An arginine, set between an asparagine and a valine on a strand, was the most distinctive residue of the site studied here. It belonged to the target, a PemK/MazF family toxin of a type II toxin-antitoxin system from Bacteroidota.

Target sequence: MALYQQGDIVAVLFPFTDISQSKKRPAIVISNDLVNQTGDYLLIQITSQVKTDHLSIAIDQSDFIGSPLPLRSFVRIHKIFLLNESLISNRVTSLKPVFLTSLTTQLQKLIS

Starting antibody Fv: VH: EVKLHQSGAELVNPGASVKISCKAPGYKFTSYRLEWVKQRPGHGLEWIGEIVLPLGIFNYNEKFKDKATFTADTSSNTAYMQLSSLTSDDSAVYYCAKRGFLYWGQGTTVTVSS VL: DIELTQSPSSMYASLGERVTITCKASQDNIYSANWFQQKPGKSPKTLIYHTDKLYDGVPSRFSGSGSGQDYSLIISSLEFEDMGIYYCLQMSPDSNTFGGGTKLELK

Computed backbone of the complex, before any changes:
């Protein structure tokens, strides 16, 4: 069984540029069960920082299933990465399917 | 299904150290996340910390920072927890767990003699 | 540090009864709870993960719910094999914390 599912927001372990330090950051599971059942996940970065490069999608408070993230958050639509479940600390919350559909449509535009 | 196997029971003297092992036979070693848990009679379950490989990150509950030391042998897919300066309060069953605590080892009983 | 207050610490219940066990977090920055059953001399066994997801092979009479600071495990109709000790666990980016446990005994 997959530990996480598409639309989950998870806390991931990323090393900082200082190797002696690690900090958990939120990311969205964008992969479906074809990938997720392997224990690997395609994720996309979330940040609280406002960027001017037009590669951010805001996450509104109404987009969450369950508790919103504590800070206003943005999806960095070009920052897709692969991690194994061992680098995922826990599920934090989830996003509504309508938001995920909008997000995946924008992702397709980046590679079509 | 992953089965976690822990080393056997230990009877140890106060002030000594003990090293407990945990491994998953048949586990493919490319990524590895393991939790350690203490259970004393009357005290329930306490999280000791976690080992995250391949990054080499060891996170400790502050309560256990001076008591427990984690190591891992990547060639054998074995994680270790060493407990130091043992006292009677360290007498407990110690578990390893993985996949967000979905899988648990059988437990290792440590008895610190008086 | 996040503390989980698990209630009740022990209880008696009759077969067929609906049983509810609760965990309350000291802070509202936890996002999910896991639930475990432990029999004497055995390792904990997972019942519920991510608040409301039933682990494989666990009977459907078990369910979980909750959000924010308040989480519950529900046994819809108690069976004899459900006797034991139940624990909740919060998993957060900074820590993992167990509740104090609930001993469930047959009336």
């Amino acid at each position: 069984m997959a530990l996480y599912q598409q639309g989950d927001i998870v806390a991931v372990l990323f090393p900082f540029t200082d190797i002696s330090q690690s900090k958990k950051r939120p990311a969205i599971v964008i992969s479906n069960d074809l990938v997720n059942q392997t224990g690997d996940y395609l994720l996309i970065q979330i940040t609280s920082q406002v960027k001017t490069d037009h590669l951010s999608i805001a996450i509104d408070q109404s987009d969450f299933i369950g508790s919103p993230l504590p800070l206003r958050s943005f999806v960095r639509i070009h920052k897709i990465f692969l991690l194994n479940e061992s680098l995922i600390s826990n599920r934090v919350t989830s996003l509504k399917p309508v938001f995920l559909t909008s997000l995946t449509t924008q992702l397709q535009k980046l590679i079509s | 299904e992953v089965k976690l196997h822990q080393s056997g029971a230990e009877l140890v003297n106060p002030g000594a150290s003990v090293k407990i092992s945990c491994k998953a036979p048949g586990y493919k070693f490319t990524s590895y996340r393991l939790e350690w848990v203490k259970q004393r009679p009357g005290h329930g379950l306490e999280w000791i910390g976690e080992i995250v490989l391949p990054l080499g990150i060891f996170n400790y509950n502050e309560k256990f920072k001076d008591k427990a030391t984690f190591t891992a042998d990547t060639s054998s897919n074995t994680a270790y927890m060493q407990l130091s300066s043992l006292t009677s309060d360290d007498s407990a069953v110690y578990y390893c767990a993985k996949r967000g605590f979905l899988y648990w080892g059988q437990g290792t009983t440590v008895t610190v003699s008086s | 540090d996040i503390e989980l207050t698990q209630s009740p610490s022990s209880m008696y219940a009759s077969l067929g009864e609906r049983v509810t066990i609760t965990c309350k977090a000291s802070q509202d920055n936890i996002y999910s709870a896991n639930w475990f059953q432990q029999k004497p001399g055995k390792s904990p066994k997972t019942l519920i993960y991510h608040t409301d997801k039933l682990y494989d092979g666990v009977p459907s009479r078990f369910s979980g719910s909750g959000s924010g600071q308040d989480y519950s495990l529900i046994i819809s109709s108690l069976e004899f094999e459900d006797m034991g000790i139940y624990y909740c666990l919060q998993m957060s980016p900074d820590s993992n914390t167990f509740g104090g446990g609930t001993k469930l005994e047959l009336k």

All structures, and every gain or loss in binding, were computed rather than measured. Binder residues carry H: or L: for the heavy or light chain and are numbered sequentially along each; target residues have no prefix. Each mutant was made from, and compared with, the best design so far, called the incumbent.

The first mutant had histidine in place of H:Arg33 in CDR-H1 and isoleucine in place of H:Leu53 in CDR-H2. The starting design could not be placed reliably on the target, so neither old residue had known partners. The mutant was predicted to bind worse, and its own placement was also uncertain.

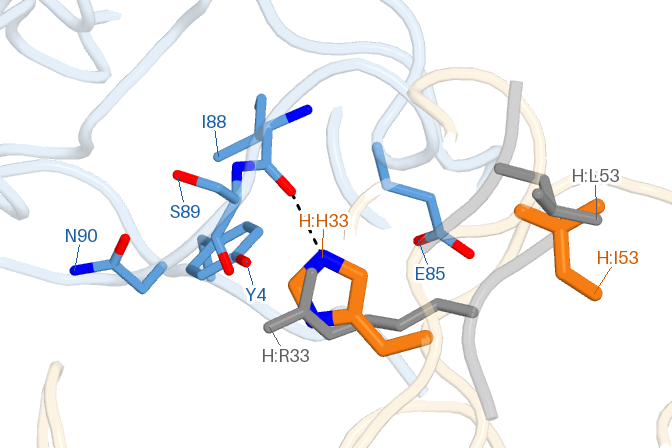
Histidine at H:33 and isoleucine at H:53 near target Tyr4, Glu85 and Ser89, with the old binder laid onto the new pose (old side chains gray, new ones orange, target residues blue). Each close-up shows one of several predicted models, with close polar atoms joined by dashes; only those that persist from model to model count as bonds in the text.

Asparagine in place of H:Tyr32, another CDR-H1 residue with unknown partners, left the score about level. No dependable pose emerged, and the starting design remained the incumbent.

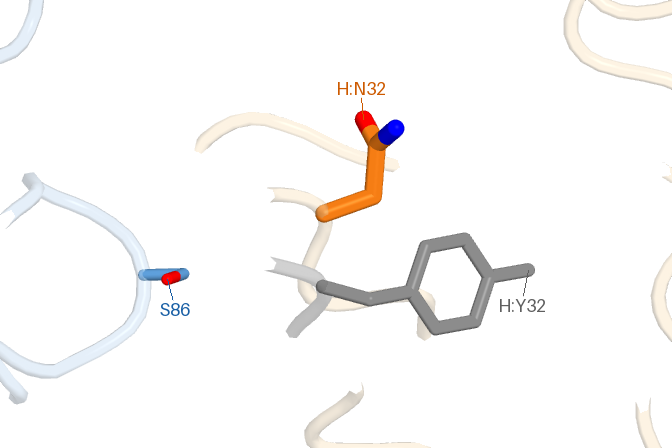
Asparagine in place of H:Tyr32, with target Ser86.

The next mutant combined methionine in place of H:Ser31, glycine in place of H:Arg33 and, in CDR-H3, serine in place of H:Arg99. It was inferior by the score, with no trustworthy contacts to explain why.

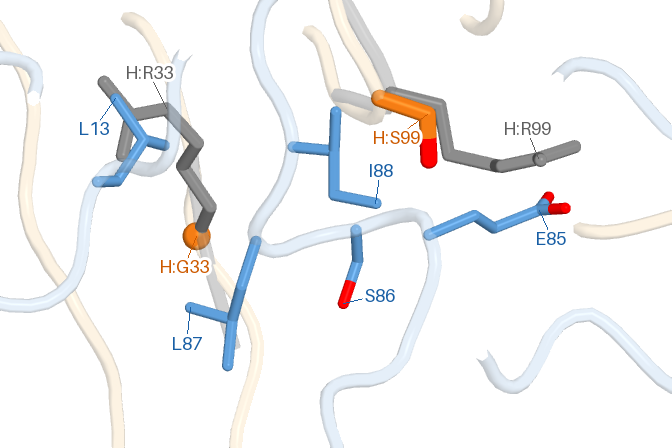
Glycine at H:33 and serine at H:99 near target Leu13 and Glu85 to Ile88, with the old binder laid onto the new pose.

Histidine in place of H:Arg33 was then joined by valine in place of H:Arg99 and lysine in place of H:Leu102. Predicted binding was worse, and the pose stayed unresolved.

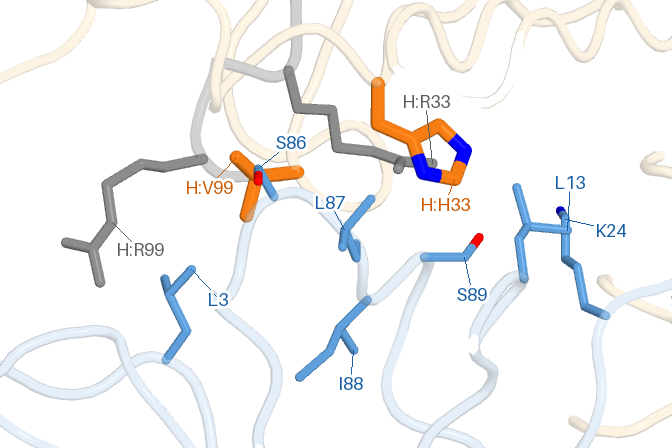
Histidine at H:33 and valine at H:99, with target Leu3, Lys24 and Ser86 to Ser89.

Methionine in place of H:Val52 and tyrosine in place of L:Lys53 altered the second CDR of each chain. The pair was inferior by the score and gave no reliable structure to interpret.

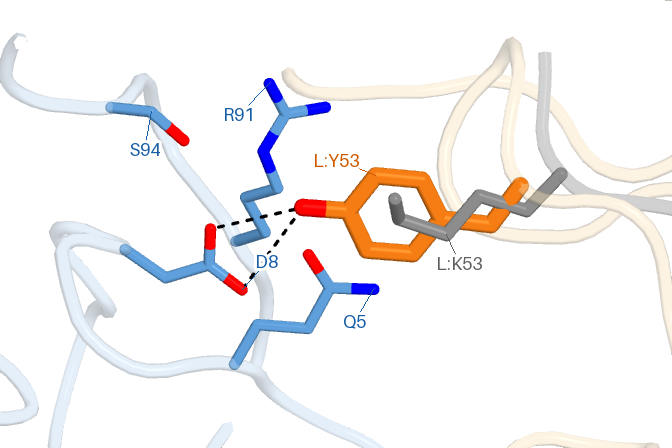
Tyrosine in place of L:Lys53, with target Gln5, Asp8, Arg91 and Ser94.

Serine in place of H:Arg99 was next tested alone. It was predicted to bind worse. Although the pose was still uncertain, this single swap suggested that the arginine's length or charge was useful.

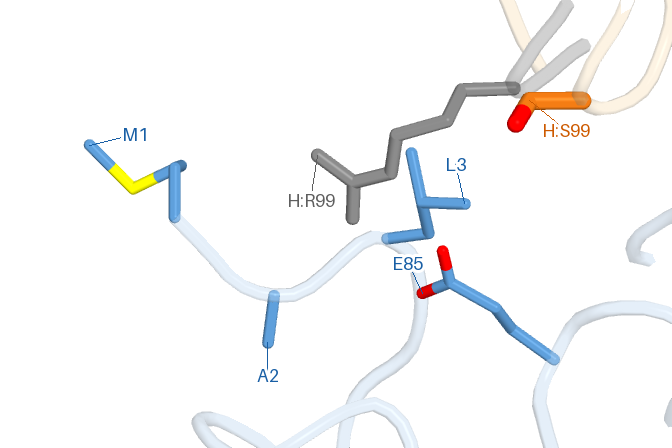
Serine in place of H:Arg99, with target Met1, Ala2, Leu3 and Glu85.

Tyrosine in place of L:Met91 changed a CDR-L3 residue whose partners were likewise unknown. The mutant was superior by the score and became the incumbent. The complex now had a credible pose, with the tyrosine lying against target Asn90. The rigid ring may have helped seat the loop on that strand.

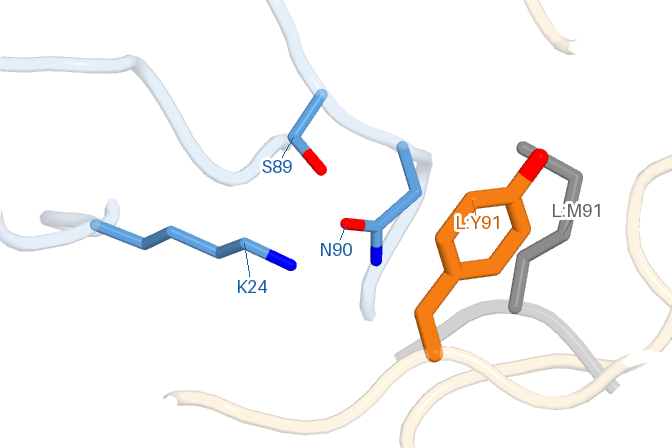
Tyrosine in place of L:Met91, with target Lys24, Ser89 and Asn90.

Phenylalanine in place of H:Leu102 enlarged a CDR-H3 side chain that rested against target Leu3. This mutant was predicted to bind far worse. It could no longer be placed with confidence, perhaps because a broad, flat ring did not fit where the branched leucine had.

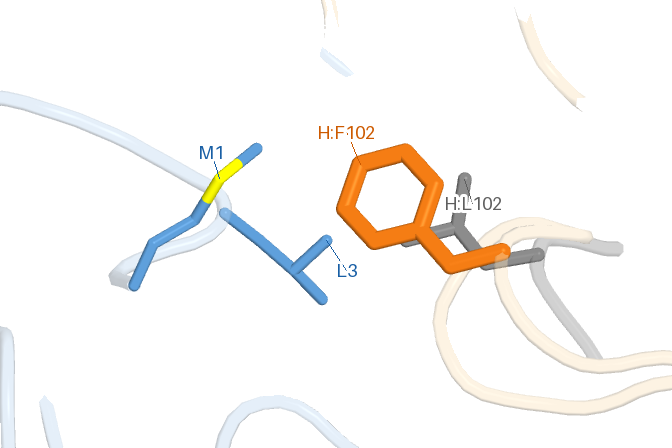
Phenylalanine in place of H:Leu102, with target Met1 and Leu3.

Three light-chain swaps followed: aspartate in place of L:Ser32, methionine back in place of L:Tyr91, and leucine in place of L:Pro93. The serine, in CDR-L1, had hydrogen-bonded to the backbone of target Arg91; the tyrosine had lain on Asn90, and the proline had only grazed Lys24. The mutant was predicted to bind better, and all three swaps were carried forward.

In a shifted pose, L:Asp32 formed a salt bridge with Arg91, L:Met91 kept the Asn90 contact, and L:Leu93 nestled among Ala11, Lys24, Pro26 and Val92. H:Glu50 paired with Lys24, and H:Arg33 reached Ser86 and Ser89. Hydrogen bonds from L:His50 to Leu3 and from L:Ser92 to Lys24 were lost, as was the contact of H:Leu55 with Pro15. A matched charge and a filled nonpolar patch probably outweighed these losses, though no swap could be credited alone.

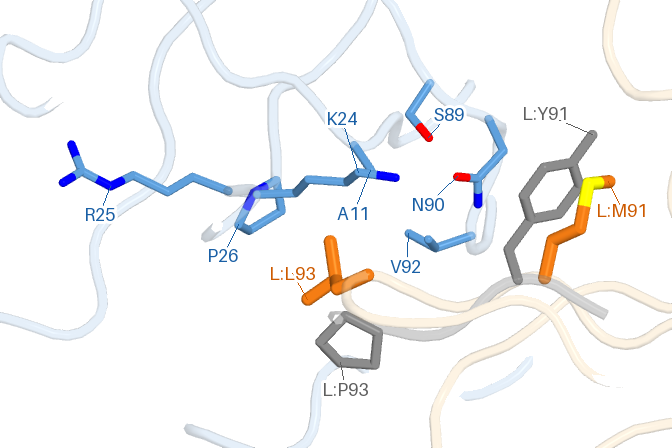
Leucine at L:93 and methionine at L:91, with target Ala11, Lys24, Pro26, Asn90 and Val92.

Another mutant carried lysine in place of H:Ser31, glutamine in place of H:Gly100 and tyrosine in place of L:Asn96. The serine had brushed target Asn84 and Ser86, while the other two, in CDR-H3 and CDR-L3, had no lasting partners. Predicted binding was about unchanged, and the incumbent stayed. Yet H:Lys31 met Asn84, H:Gln100 lay against Leu3 and Asn90 and hydrogen-bonded to Tyr4, and L:Tyr96 bonded to Asn90 and the Ser89 backbone. H:Leu55 lost its contact with Phe14, but the contacts did not clearly explain the tie.

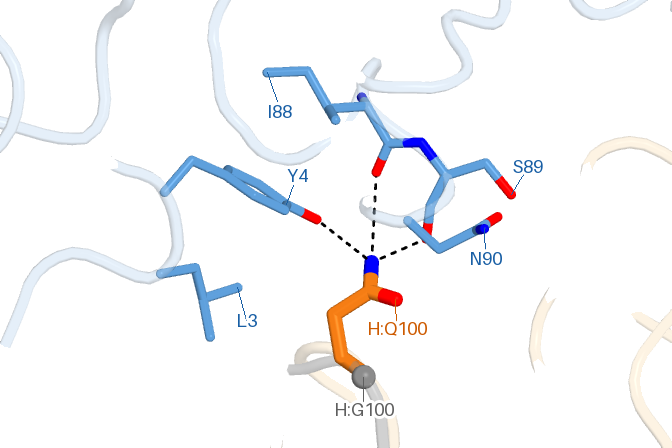
Glutamine in place of H:Gly100, with target Leu3, Tyr4 and Asn90.

CDR-L1 then received phenylalanine in place of L:Asn29, proline in place of L:Ile30 and isoleucine in place of L:Tyr31. The asparagine had made no persistent contact, L:Ile30 had covered target Pro68, Leu69, Pro70, Val92 and Thr93, and the tyrosine had skimmed Val92. Superior by the score, this mutant became the incumbent.

L:Pro30 sat against Ser67, Leu69, Pro70 and Val92, while L:Phe29 lightly met Ser67 and Pro70, and L:Ile31 just reached Val92. L:Lys53 also ceased to crowd the like-charged Arg91. Proline may have stiffened the loop against this largely nonpolar surface, and reduced repulsion may have helped, but the contributions could not be separated.

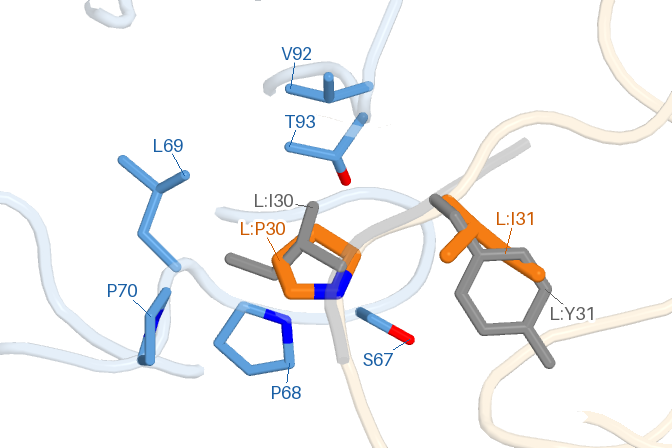
Proline at L:30 and isoleucine at L:31, with target Ser67 to Pro70, Val92 and Thr93.

Leucine in place of H:Arg33 replaced a residue that lay along target Ser86, Ile88 and Ser89 and hydrogen-bonded to Ser89 and the Ser86 backbone. The mutant was predicted to bind worse. Leucine still touched Ser89 and bonded to Ser86 through its main chain. Despite some new contacts nearby, H:Arg99 lost Met1 and Leu3, and H:Leu55 lost Leu87. In this background, the missing side-chain hydrogen bonds and disturbed neighbours were plausible causes.

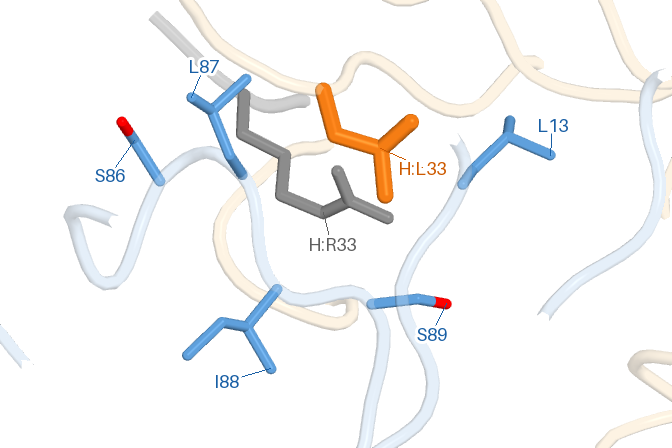
Leucine in place of H:Arg33, with target Leu13 and Ser86 to Ser89.

Next came leucine in place of L:Lys53, with isoleucine in place of both L:Met91 and L:Leu93. The lysine had hydrogen-bonded to target Gln5, the methionine had touched Asn90, and L:Leu93 had occupied the patch formed by Ala11, Lys24, Arg25, Pro26 and Val92. The mutant was far inferior by the score and had no reliable pose. Isoleucine branches close to the backbone and may have distorted CDR-L3, although loss of the Gln5 bond could also have mattered.

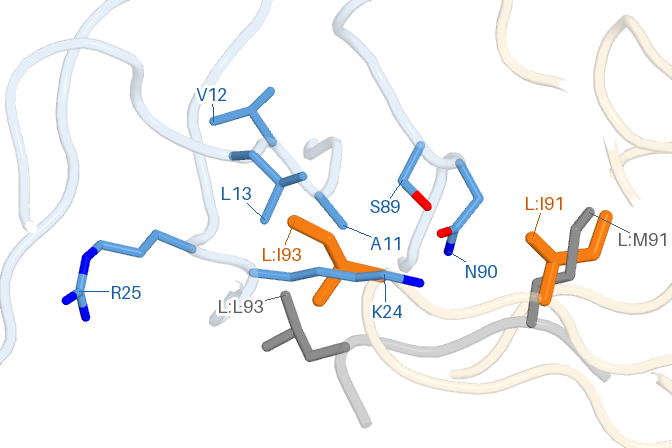
Isoleucines at L:91 and L:93 near target Ala11, Lys24, Arg25 and Asn90, with the mutant laid onto the earlier design's pose.

Lysine in place of H:Ser31 and tyrosine in place of L:Asn96 were then tried as a pair. The old residues had only grazed target Ser86 and Lys24, respectively. The mutant was predicted to bind better, and both swaps were kept.

L:Tyr96 lay against Asn90 and hydrogen-bonded to it and to the Ser89 backbone, whereas H:Lys31 merely brushed Asn84 and Ser86. L:Ile31 gained a main-chain bond with Val92, though H:Arg33 came close to the like-charged Lys24. Tyrosine's longer reach to the polar strand seemed the likeliest benefit, but it was never tested alone.

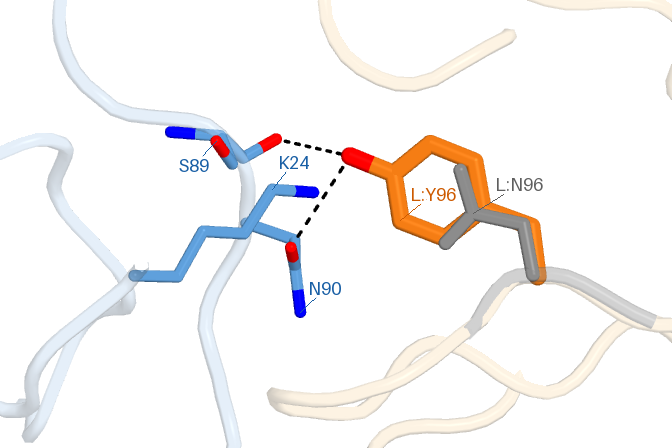
Tyrosine in place of L:Asn96, with target Lys24, Ser89 and Asn90.

A further mutant had serine in place of H:Lys28, leucine in place of H:Arg33 and glycine in place of L:Asp94. Only the arginine had engaged the target, bonding to Ser86 and Ser89 while lying near Lys24. The score was essentially unchanged, so the incumbent stood. H:Leu33 rested on Leu13 and Ser89, and the other two new residues stayed out of contact. H:Tyr32, H:Val52 and H:Ile57 gained packing, while L:Tyr96 lost its bond to Ser89. New packing and relief of repulsion may have offset the lost hydrogen bonds, suggesting that the cost of leucine here depended on its surroundings.

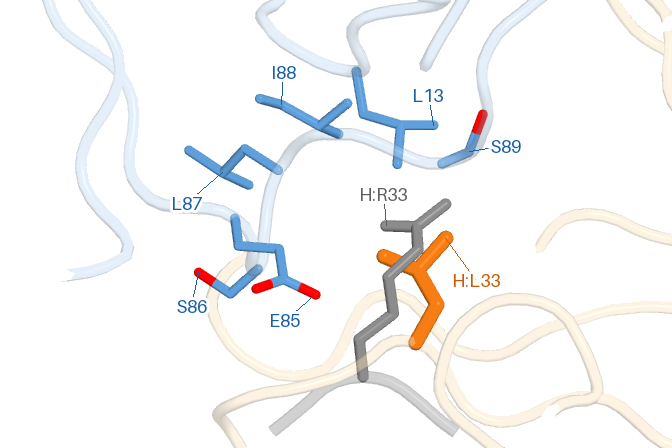
Leucine in place of H:Arg33, with target Leu13 and Glu85 to Ser89.

Isoleucine in place of H:Tyr32 was combined with glutamine in place of H:Arg99. The tyrosine had no stable partner, but the arginine formed a salt bridge with target Glu85, bonded to the Met1 backbone and lay against Leu3. This mutant was inferior by the score. H:Ile32 made no lasting contact, H:Gln99 scarcely reached Leu3 and Glu85, and the contacts of H:Arg33 were rearranged. Loss of the salt bridge was a likely cause, consistent with the earlier serine swap at H:99.

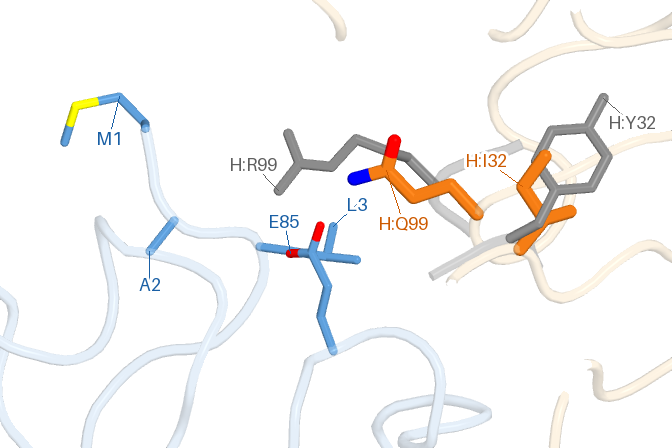
Glutamine at H:99 and isoleucine at H:32, with target Met1, Ala2, Leu3 and Glu85.

Leucine in place of H:Ile57, isoleucine in place of H:Arg99 and glutamine in place of L:Ser92 came together. H:Ile57 had skimmed target Leu13, Ile19 and Ser22, the arginine had held Met1, Leu3 and Glu85, and the serine's backbone had bonded to Asn90. Predicted binding was far worse. L:Gln92 kept the backbone bond, but H:Leu57 only brushed Gln21 and H:Ile99 only brushed Leu3. L:Leu93 also lost Val92, and H:Arg33 lost its bond to Ser89. Removing H:Arg99 probably contributed, though the other swaps may have deepened the loss.

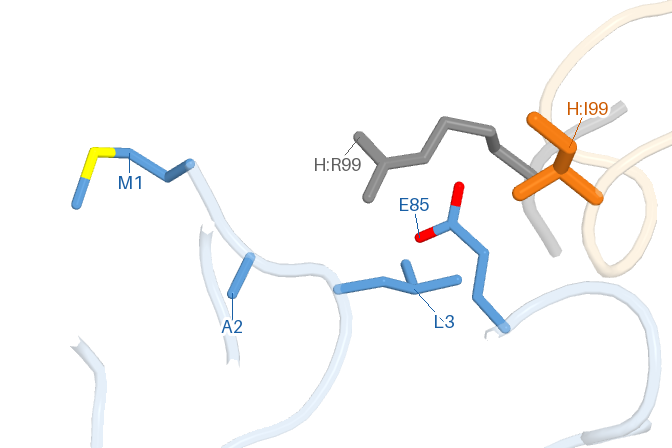
Isoleucine in place of H:Arg99, with target Met1, Ala2, Leu3 and Glu85.

Glutamine in place of H:Gly100 was also tested alone, at a residue that lightly touched target Leu3. The mutant was predicted to bind about as well and was not adopted. The glutamine again met Leu3 and Asn90 and bonded to Tyr4, and L:Tyr49 gained contact with Leu3. The cost of ordering and desolvating a flexible polar side chain may have cancelled these gains.

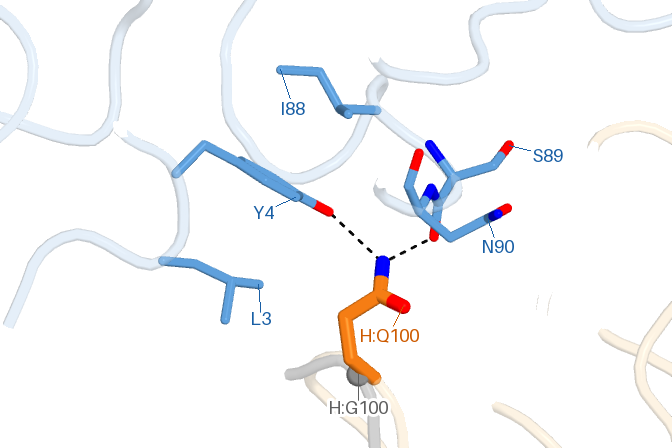
Glutamine in place of H:Gly100, with target Leu3, Tyr4 and Ile88 to Asn90.

The best design therefore differed from the start by H:Lys31, L:Phe29, L:Pro30, L:Ile31, L:Asp32, L:Leu93 and L:Tyr96. It was predicted to bind far better than the starting Fv, and its interface was modelled with confidence.

Final sequence: VH: EVKLHQSGAELVNPGASVKISCKAPGYKFTKYRLEWVKQRPGHGLEWIGEIVLPLGIFNYNEKFKDKATFTADTSSNTAYMQLSSLTSDDSAVYYCAKRGFLYWGQGTTVTVSS VL: DIELTQSPSSMYASLGERVTITCKASQDFPIDANWFQQKPGKSPKTLIYHTDKLYDGVPSRFSGSGSGQDYSLIISSLEFEDMGIYYCLQMSLDSYTFGGGTKLELK

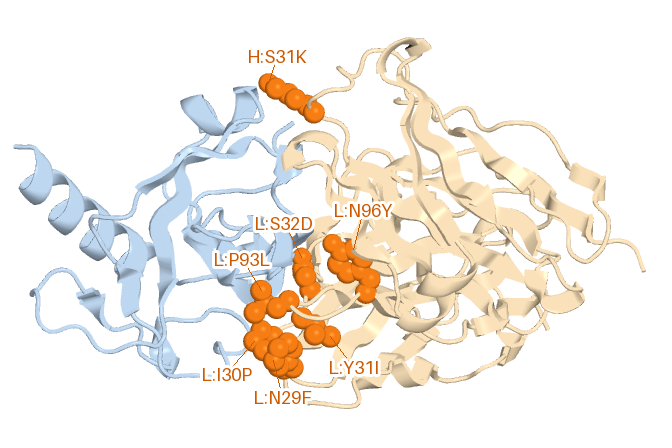
The final complex, with the target pale blue, the binder pale orange and the side chains that differ from the start as orange spheres.

The predictions favored a binder that followed the target strand from Ser89 to Val92 with matching chemistry. That meant an acidic residue at L:32 for Arg91, a hydrogen-bonding aromatic at L:96 for Ser89 and Asn90, and backbone bonds from L:31 and L:92. On either side, they favored leucine at L:93 for the patch around Ala11 and Pro26, and nonpolar residues at L:29 and L:30 near Pro70. These side chains arrived in groups, so their individual worth remained an inference. Either methionine or tyrosine at L:91 could lie against Asn90.

On the heavy chain, the predictions favored arginine at H:99 for Glu85 and the target's amino terminus, and leucine at H:102. Arginine at H:33 suited Ser86 and Ser89, although it was replaceable in one combination. The modelled interface also drew on H:Glu50 opposite Lys24, and on H:Pro54 and H:Leu55 against Leu87. The changes to avoid were removal of H:Arg99, phenylalanine at H:102, and the combination of isoleucines at L:91 and L:93 with leucine at L:53. Extra contacts alone, as at H:100, did not ensure better predicted binding.